The starting design is a nanobody directed at a nitroreductase domain-containing protein from the Rhizobium/Agrobacterium group. Residues are numbered sequentially along each chain, not by an antibody scheme.

Target: MLKSVVSAGALHPTKCVIIGQRHSPIAYNDTCDEFLSVRVRDIASIDAFLAICHSVLPEADGDWLALIVDIRDLSTVYSNCASLLWRDAGAIIQAMALVAESHNMAFCPLGILGQEIVSALLPNTHYYVPVGVAALGLEKR

Starting design: QVQLVESGGGLVQAGGSLRLSCAASGSISSKTRRGWYRQAPGKQRELVAAIYGDGTAIYADSVKGRFTLSRDNAKNTVYLQMNSLKPEDTAVYYCNVGYPPRYWGQGTQVTVSS

A model of the two together, with the target as the first chain:
Amino acid sequence: MLKSVVSAGALHPTKCVIIGQRHSPIAYNDTCDEFLSVRVRDIASIDAFLAICHSVLPEADGDWLALIVDIRDLSTVYSNCASLLWRDAGAIIQAMALVAESHNMAFCPLGILGQEIVSALLPNTHYYVPVGVAALGLEKR
Amino acid sequence: QVQLVESGGGLVQAGGSLRLSCAASGSISSKTRRGWYRQAPGKQRELVAAIYGDGTAIYADSVKGRFTLSRDNAKNTVYLQMNSLKPEDTAVYYCNVGYPPRYWGQGTQVTVSS
């Protein structure tokens, strides 16, 4: 179910990183349709990211999905990429929400971008734009 | 609610070892993240190590290779094995539950003498 939600939002310049209690950070690789472990470069920034997410949704206990764009990859996909980056992030979040609903999973987009997760996981943060965060929870019916 | 009890701290010579334990009482899922933080006098509390629900552990760079975090779900306890201790490891060590941390222990003092 997690892979179905994440893969539904996979657009090549936009990457999804998953942060949760069950596993260390992972990223979805849409080229080989699998999750890859992501090295934590700055633990304090992960704690800051989680504090912000928790301040928005204090009772959430599932996974956090963070969307990140490498602007170097963006130019290979879009020639006029400034406003399209944000439109695509919105479409990705909506696609994930529809798939989450089809699997009876809770899904909640947050009003934050997720800069702290870029700082935590990626070198050369200049090249990366955080474009949104969502909470994904498991429901039992 | 959840109560956390740290134990195993103390005074040790540089190069020595200690094993910290954090026993939890109350309702805690075996899938929650458990962590150890430390706070030296005059400094901010920092993450030392955390273990995820799947058993994967991460470590601060300053302790990699020297500290090992493990989890015993049957006893609802996490252990921090601290080897090759240095005076810089002197701090109060706090365990926690949650991601972000929600519940904290009272702390156990670790003092490493030269």
């Amino acid at each position: 179910m997690l892979k179905s939600v994440v893969s539904a939002g996979a657009l090549h310049p936009t990457k999804c990183v998953i942060i949760g209690q069950r596993h260390s950070p992972i990223a979805y690789n849409d080229t080989c349709d699998e999750f890859l472990s992501v090295r934590v470069r700055d633990i304090a920034s992960i704690d800051a990211f989680l504090a912000i997410c928790h301040s928005v949704l204090p009772e959430a206990d599932g996974d956090w999905l963070a969307l990140i764009v490498d602007i170097r990859d963006l130019s290979t996909v879009y020639s006029n990429c400034a406003s399209l980056l944000w439109r695509d992030a919105g479409a990705i979040i909506q696609a994930m929400a529809l798939v989450a609903e089809s699997h009876n999973m809770a899904f909640c987009p947050l009003g934050i971008l997720g800069q702290e997760i870029v700082s935590a996981l990626l070198p050369n943060t200049h090249y990366y734009v955080p474009v949104g965060v969502a909470a994904l929870g498991l429901e039992k019916r | 609610q959840v109560q956390l009890v740290e134990s195993g701290g103390g005074l040790v010579q540089a190069g020595g070892s200690l094993r910290l334990s954090c026993a939890a009482s109350g309702s805690i899922s075996s899938k929650t993240r458990r962590g150890w933080y430390r706070q030296a006098p005059g400094k901010q509390r920092e993450l030392v190590a955390a273990i995820y629900g799947d058993g994967t552990a991460i470590y601060a760079d300053s302790v990699k290779g020297r500290f090992t975090l493990s989890r015993d779900n049957a006893k609802n306890t996490v252990y921090l094995q601290m080897n090759s201790l240095k005076p810089e490891d002197t701090a109060v060590y706090y365990c926690n539950v949650g991601y972000p941390p929600r519940y904290w222990g009272q702390g156990t003092q670790v003092t490493v003498s030269s």

No experiment stands behind what follows: the structures and every judgment about binding come from computation.

The binder's CDR2 lies along the target loop running from Q21 to S24. Binder Y52 rests against target Q21, H23 and S24, binder G53 and D54 make backbone hydrogen bonds with the loop, and binder T56 touches S24. From CDR1, K31 meets target R22 and R33 meets target Q21.

In CDR3, Y99 covers target I19, G20, Q21 and L50, while P100 and R102 reach target H54 on a neighbouring helix. In the framework, Y37 hydrogen-bonds to target D47, L47 leans on target I43, and K64 sits near the like-charged target R39. This design is the current lead until a mutant displaces it.

Y52H is set against the current lead, and its predicted binding is far weaker. The tyrosine lies across target Q21, H23 and S24, whereas the histidine mutant cannot be placed on the target with confidence. A smaller, more polar ring may cover too little of this loop.

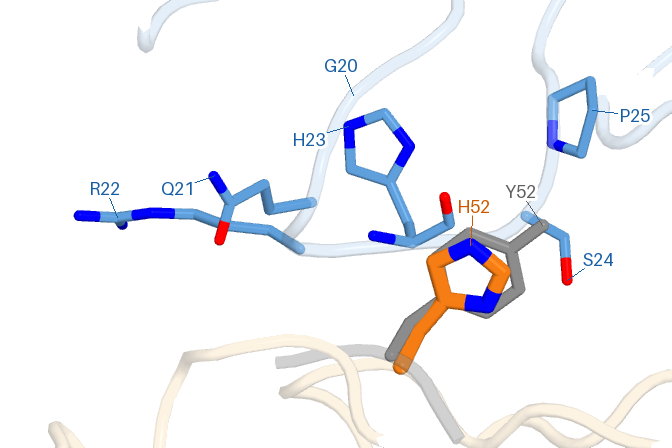
Y52H beside target G20 through P25, with the old side chain gray, the new one orange and target residues blue. Here and below, any dashes link polar atoms that lie close in one sampled model; some don't hold up in repeat predictions, and the text doesn't count them.

Y99K scores above the current lead for predicted binding and takes its place. The tyrosine's contacts with target I19, G20, Q21 and L50 give way to a lysine that only grazes Q21 and D61, while binder Y37 settles against target D47. Losing contact evidently need not be costly here. A flexible, positive side chain may suit a site with the acidic D61 nearby, although no salt bridge to it appears.

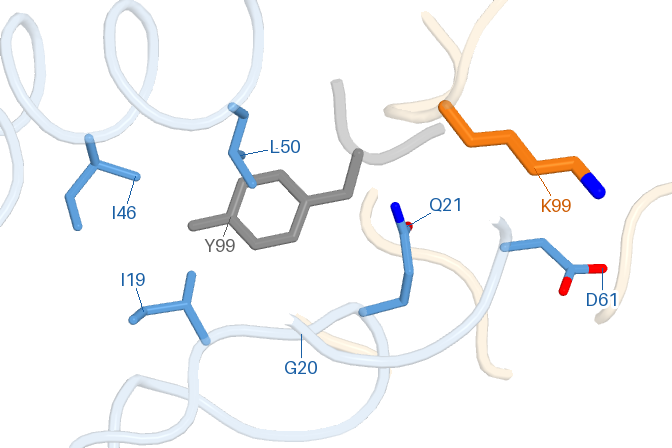
Y99K with target I19, G20, Q21, I46, L50 and D61.

With Y52V, the complex is predicted to form far less readily. In the current lead, the tyrosine spans the whole target stretch from Q21 to S24, and with valine no reliable binding position emerges. Valine is hydrophobic but short and branched, which suggests that hydrophobicity without reach is not enough.

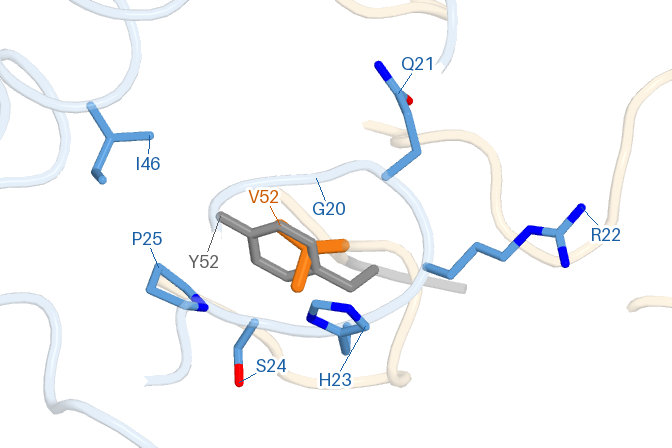
Y52V laid onto the earlier design's pose, with target G20 through P25 and I46.

The mutation D54T is predicted to be strongly destabilizing for binding. The aspartate touches target R22 and H23 and shares a backbone hydrogen bond with R22, but the threonine mutant has no dependable docking arrangement. Threonine could in principle make the same backbone bond, so the loss may come from the missing negative charge beside R22 or from a change in the shape of CDR2.

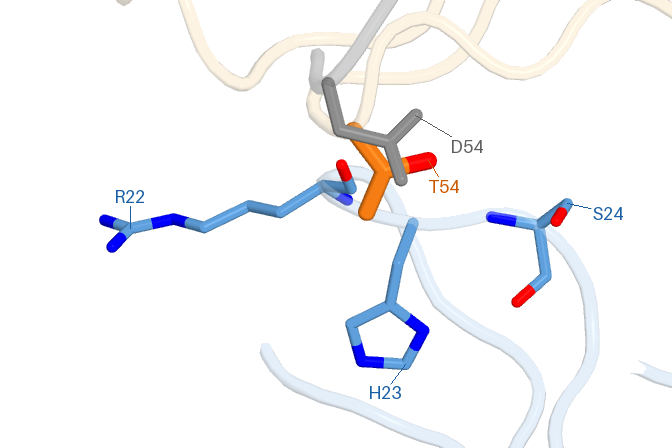
D54T laid onto the earlier design's pose, with target R22, H23 and S24.

Predicted binding worsens sharply with K99H. Where the lysine only brushes target Q21 and D61, the histidine hydrogen-bonds to the backbone of G20 and rests against G20, Q21 and L50. Elsewhere, however, binder R33 loses its packing against target Q21, and binder L47 loses touch with target D47. A ring in this spot may gain its own contacts at the expense of others, and histidine also lacks lysine's dependable charge.

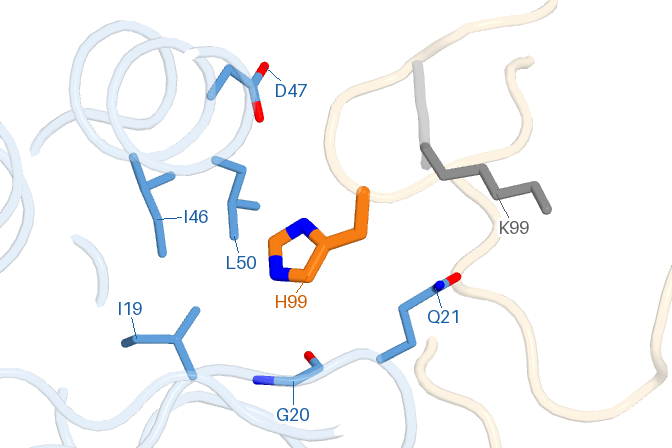
K99H with the old binder laid onto the new pose, showing target I19, G20, Q21, I46, D47 and L50.

Compared with the current lead, R102K has far poorer predicted binding. In the lead, the arginine forms a salt bridge with target D47, while the lysine mutant yields no trustworthy model of the complex. Since the charge is kept, the likely requirement is arginine's longer reach or its flat guanidinium group, which can offer a carboxylate two hydrogen bonds at once.

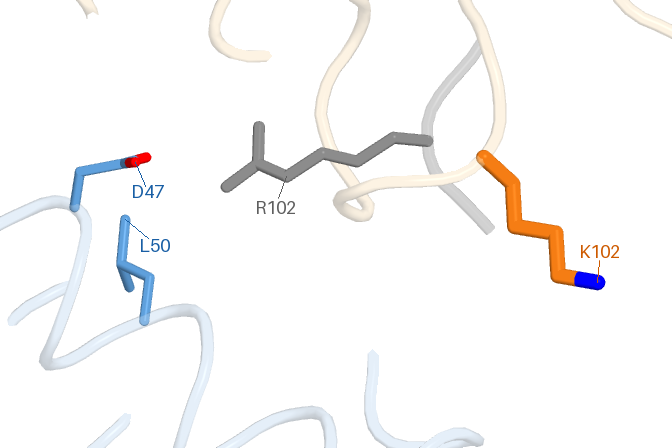
R102K with target D47 and L50.

Y52S lands far below the current lead in predicted binding. The tyrosine's broad contact with target Q21 through S24 is given up, and the mutant's position on the target becomes uncertain. Serine keeps a hydroxyl but holds it close to the backbone, with no ring surface to lay against the loop.

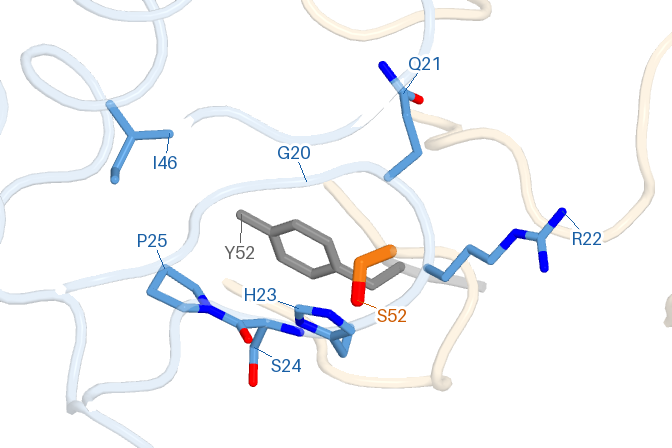
Y52S laid onto the earlier design's pose, with target G20 through P25 and I46.

After R33P, the modelled complex forms much less readily. Binder R33 hydrogen-bonds through its backbone to target Q21 and lies against Q21 and L50, whereas the proline mutant finds no convincing fit. Proline removes the long side chain, has no backbone NH to donate and constrains the chain. Any of these could account for the loss, and this mutant does not separate them.

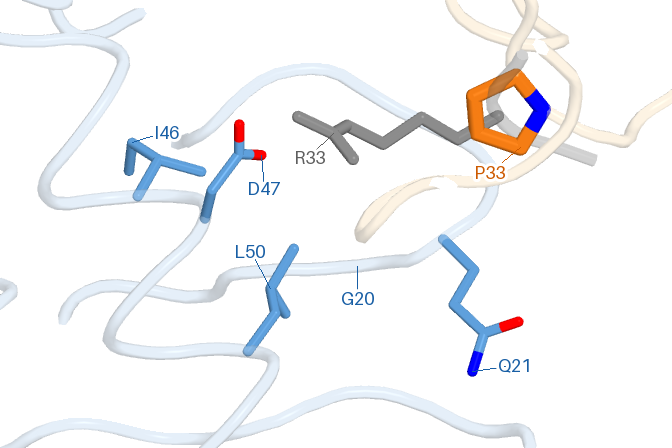
R33P with target G20, Q21, I46, D47 and L50.

K99S is computed to be destabilizing for binding. Serine sits against target Q21, but the lysine's light contact with target D61 is gone, and binder L47 no longer meets target D47. Lysine thus outperforms tyrosine, histidine and serine at this position. That pattern fits a benefit from a long, positive side chain better than one from packing or from simply removing a ring.

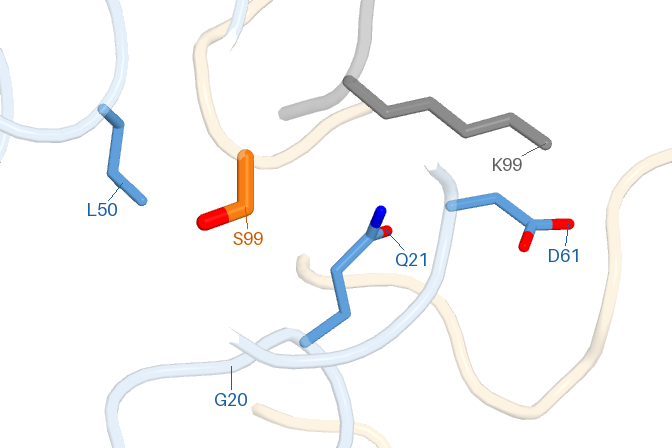
K99S with target G20, Q21, L50 and D61.

Predicted binding holds about steady with G53E, and the mutation is not carried forward. The glycine makes backbone hydrogen bonds with target Q21 and R22. Glutamate keeps the first, loses the second, and instead lies against R22 and forms a salt bridge with it, while binder P100 picks up target A51. The gains and the loss may roughly cancel, so the position has room for this side chain without clearly profiting from it.

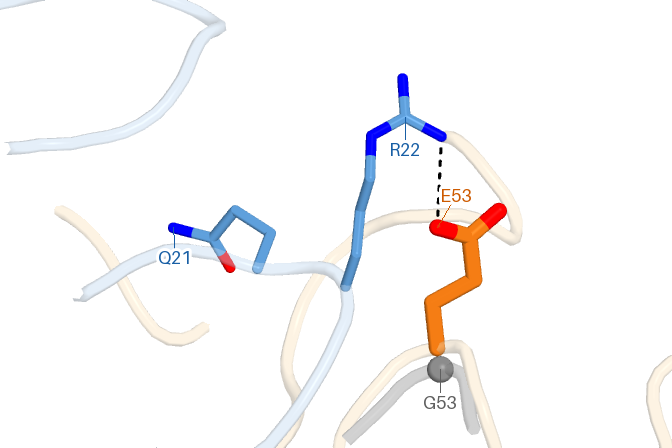
G53E with target Q21 and R22.

Measured against the current lead's prediction, Y52N is far inferior in modelled binding. The tyrosine's coverage of target Q21 through S24 is replaced by a small amide, and the complex can no longer be modelled with confidence. Histidine, valine, serine and asparagine differ in chemistry but are all smaller than tyrosine, which points to a need for a large aromatic surface.

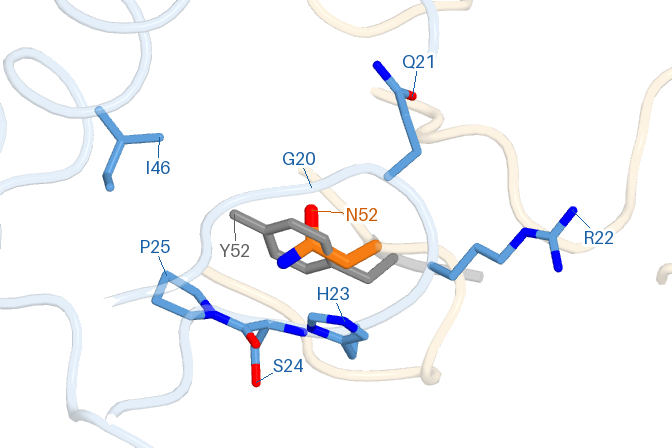
Y52N laid onto the earlier design's pose, with target G20 through P25 and I46.

Y59K ranks above the current lead for predicted binding and becomes the new lead, carrying Y99K with it. Both tyrosine and lysine make only glancing contact with target I43. The visible change is elsewhere in CDR2, where binder T56 gains a hydrogen bond to the backbone of target S24. The benefit may come from a small shift in how CDR2 sits, since the contacts at position 59 itself do not explain it.

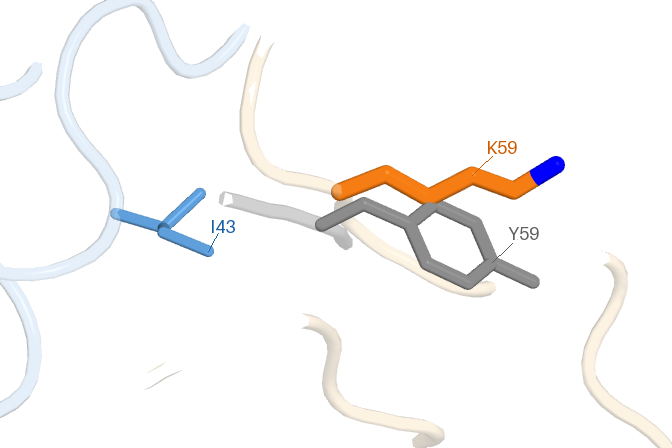
Y59K with target I43.

With I58N, the complex is predicted to form more readily, and the mutation joins Y99K+Y59K in the current lead. The isoleucine touches target V40 and I43, while the asparagine keeps only V40. Binder Y37 also loses its packing against target D47, and binder Y52 draws away from target Q21 and R22. These losses do not account for the improvement, though a polar side chain may be more comfortable if the position is partly exposed to water.

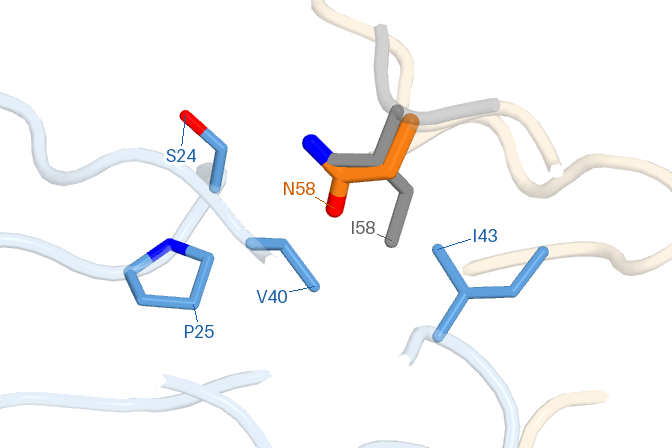
I58N with target S24, P25, V40 and I43.

D54L is expected to destabilize binding severely. The aspartate still holds its backbone hydrogen bond with target R22 and its contacts with R22 and H23, but the leucine mutant settles into no credible binding position. A bulky, uncharged side chain seems a poor match for this polar, basic part of the loop.

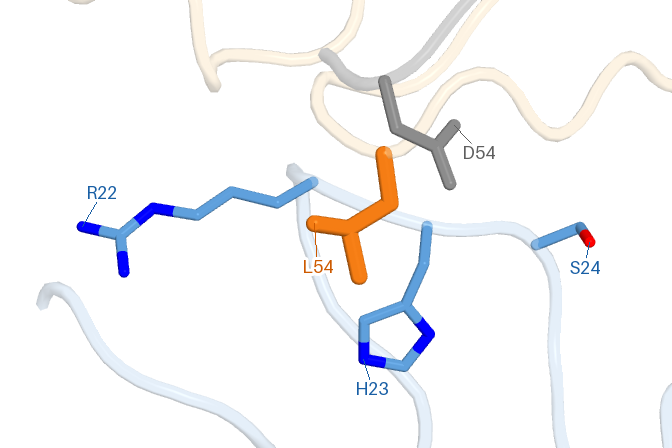
D54L laid onto the earlier design's pose, with target R22, H23 and S24.

Predicted binding drops steeply with D54G. Removing the side chain that meets target R22 and H23 leaves the placement of the whole binder in doubt. Because glycine fares as badly as threonine and leucine, crowding cannot be the common cause. Aspartate probably contributes something of its own, either its charge near R22, though no salt bridge is seen, or support for the CDR2 turn.

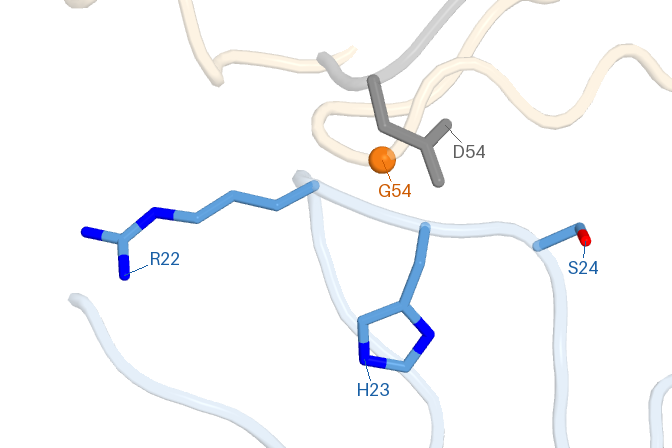
D54G laid onto the earlier design's pose, with target R22, H23 and S24.

The best design overall is I58N+Y59K+Y99K. Its predicted binding is far better than that of the starting design, and its modelled interface is moderately confident.

Final design: QVQLVESGGGLVQAGGSLRLSCAASGSISSKTRRGWYRQAPGKQRELVAAIYGDGTANKADSVKGRFTLSRDNAKNTVYLQMNSLKPEDTAVYYCNVGKPPRYWGQGTQVTVSS

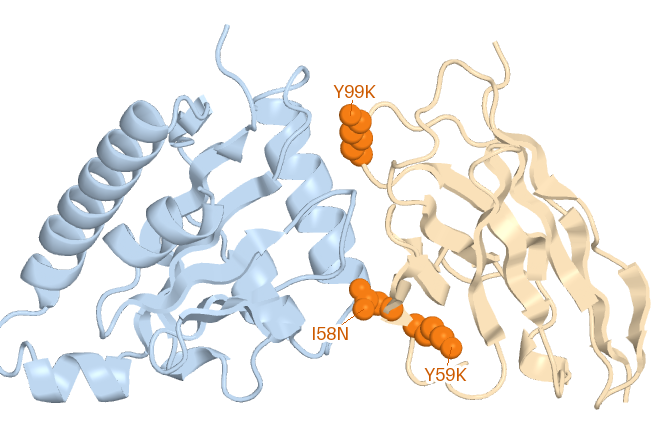
The whole final complex, with the target pale blue, the binder pale orange and the side chains that differ from the start as orange spheres.

The predictions favor a binder that holds both the target's Q21 to S24 loop and the helix carrying D47. On the loop, they favor a large aromatic residue at binder position 52, with tyrosine lying against target H23 and S24, and aspartate at binder position 54 beside target R22 and H23. Binder R33, G53, D54 and T56 all hydrogen-bond to this loop's backbone. On the helix, target D47 takes salt bridges from binder R33 and R102 and a hydrogen bond from binder Y37, and position 102 prefers arginine to lysine.

Around that core, the models favor lysine at binder position 99, which ends up against target H54 alongside binder P100. They also favor asparagine at 58 and lysine at 59, and they tolerate glutamate at 53. The changes they argue against are shrinking binder Y52, replacing D54 or R102, placing proline at 33, and trading K99 for a ring or a short side chain. Extra contact is a poor guide on this target, since all three retained mutations improve predicted binding with no gain in contact at the mutated position when introduced.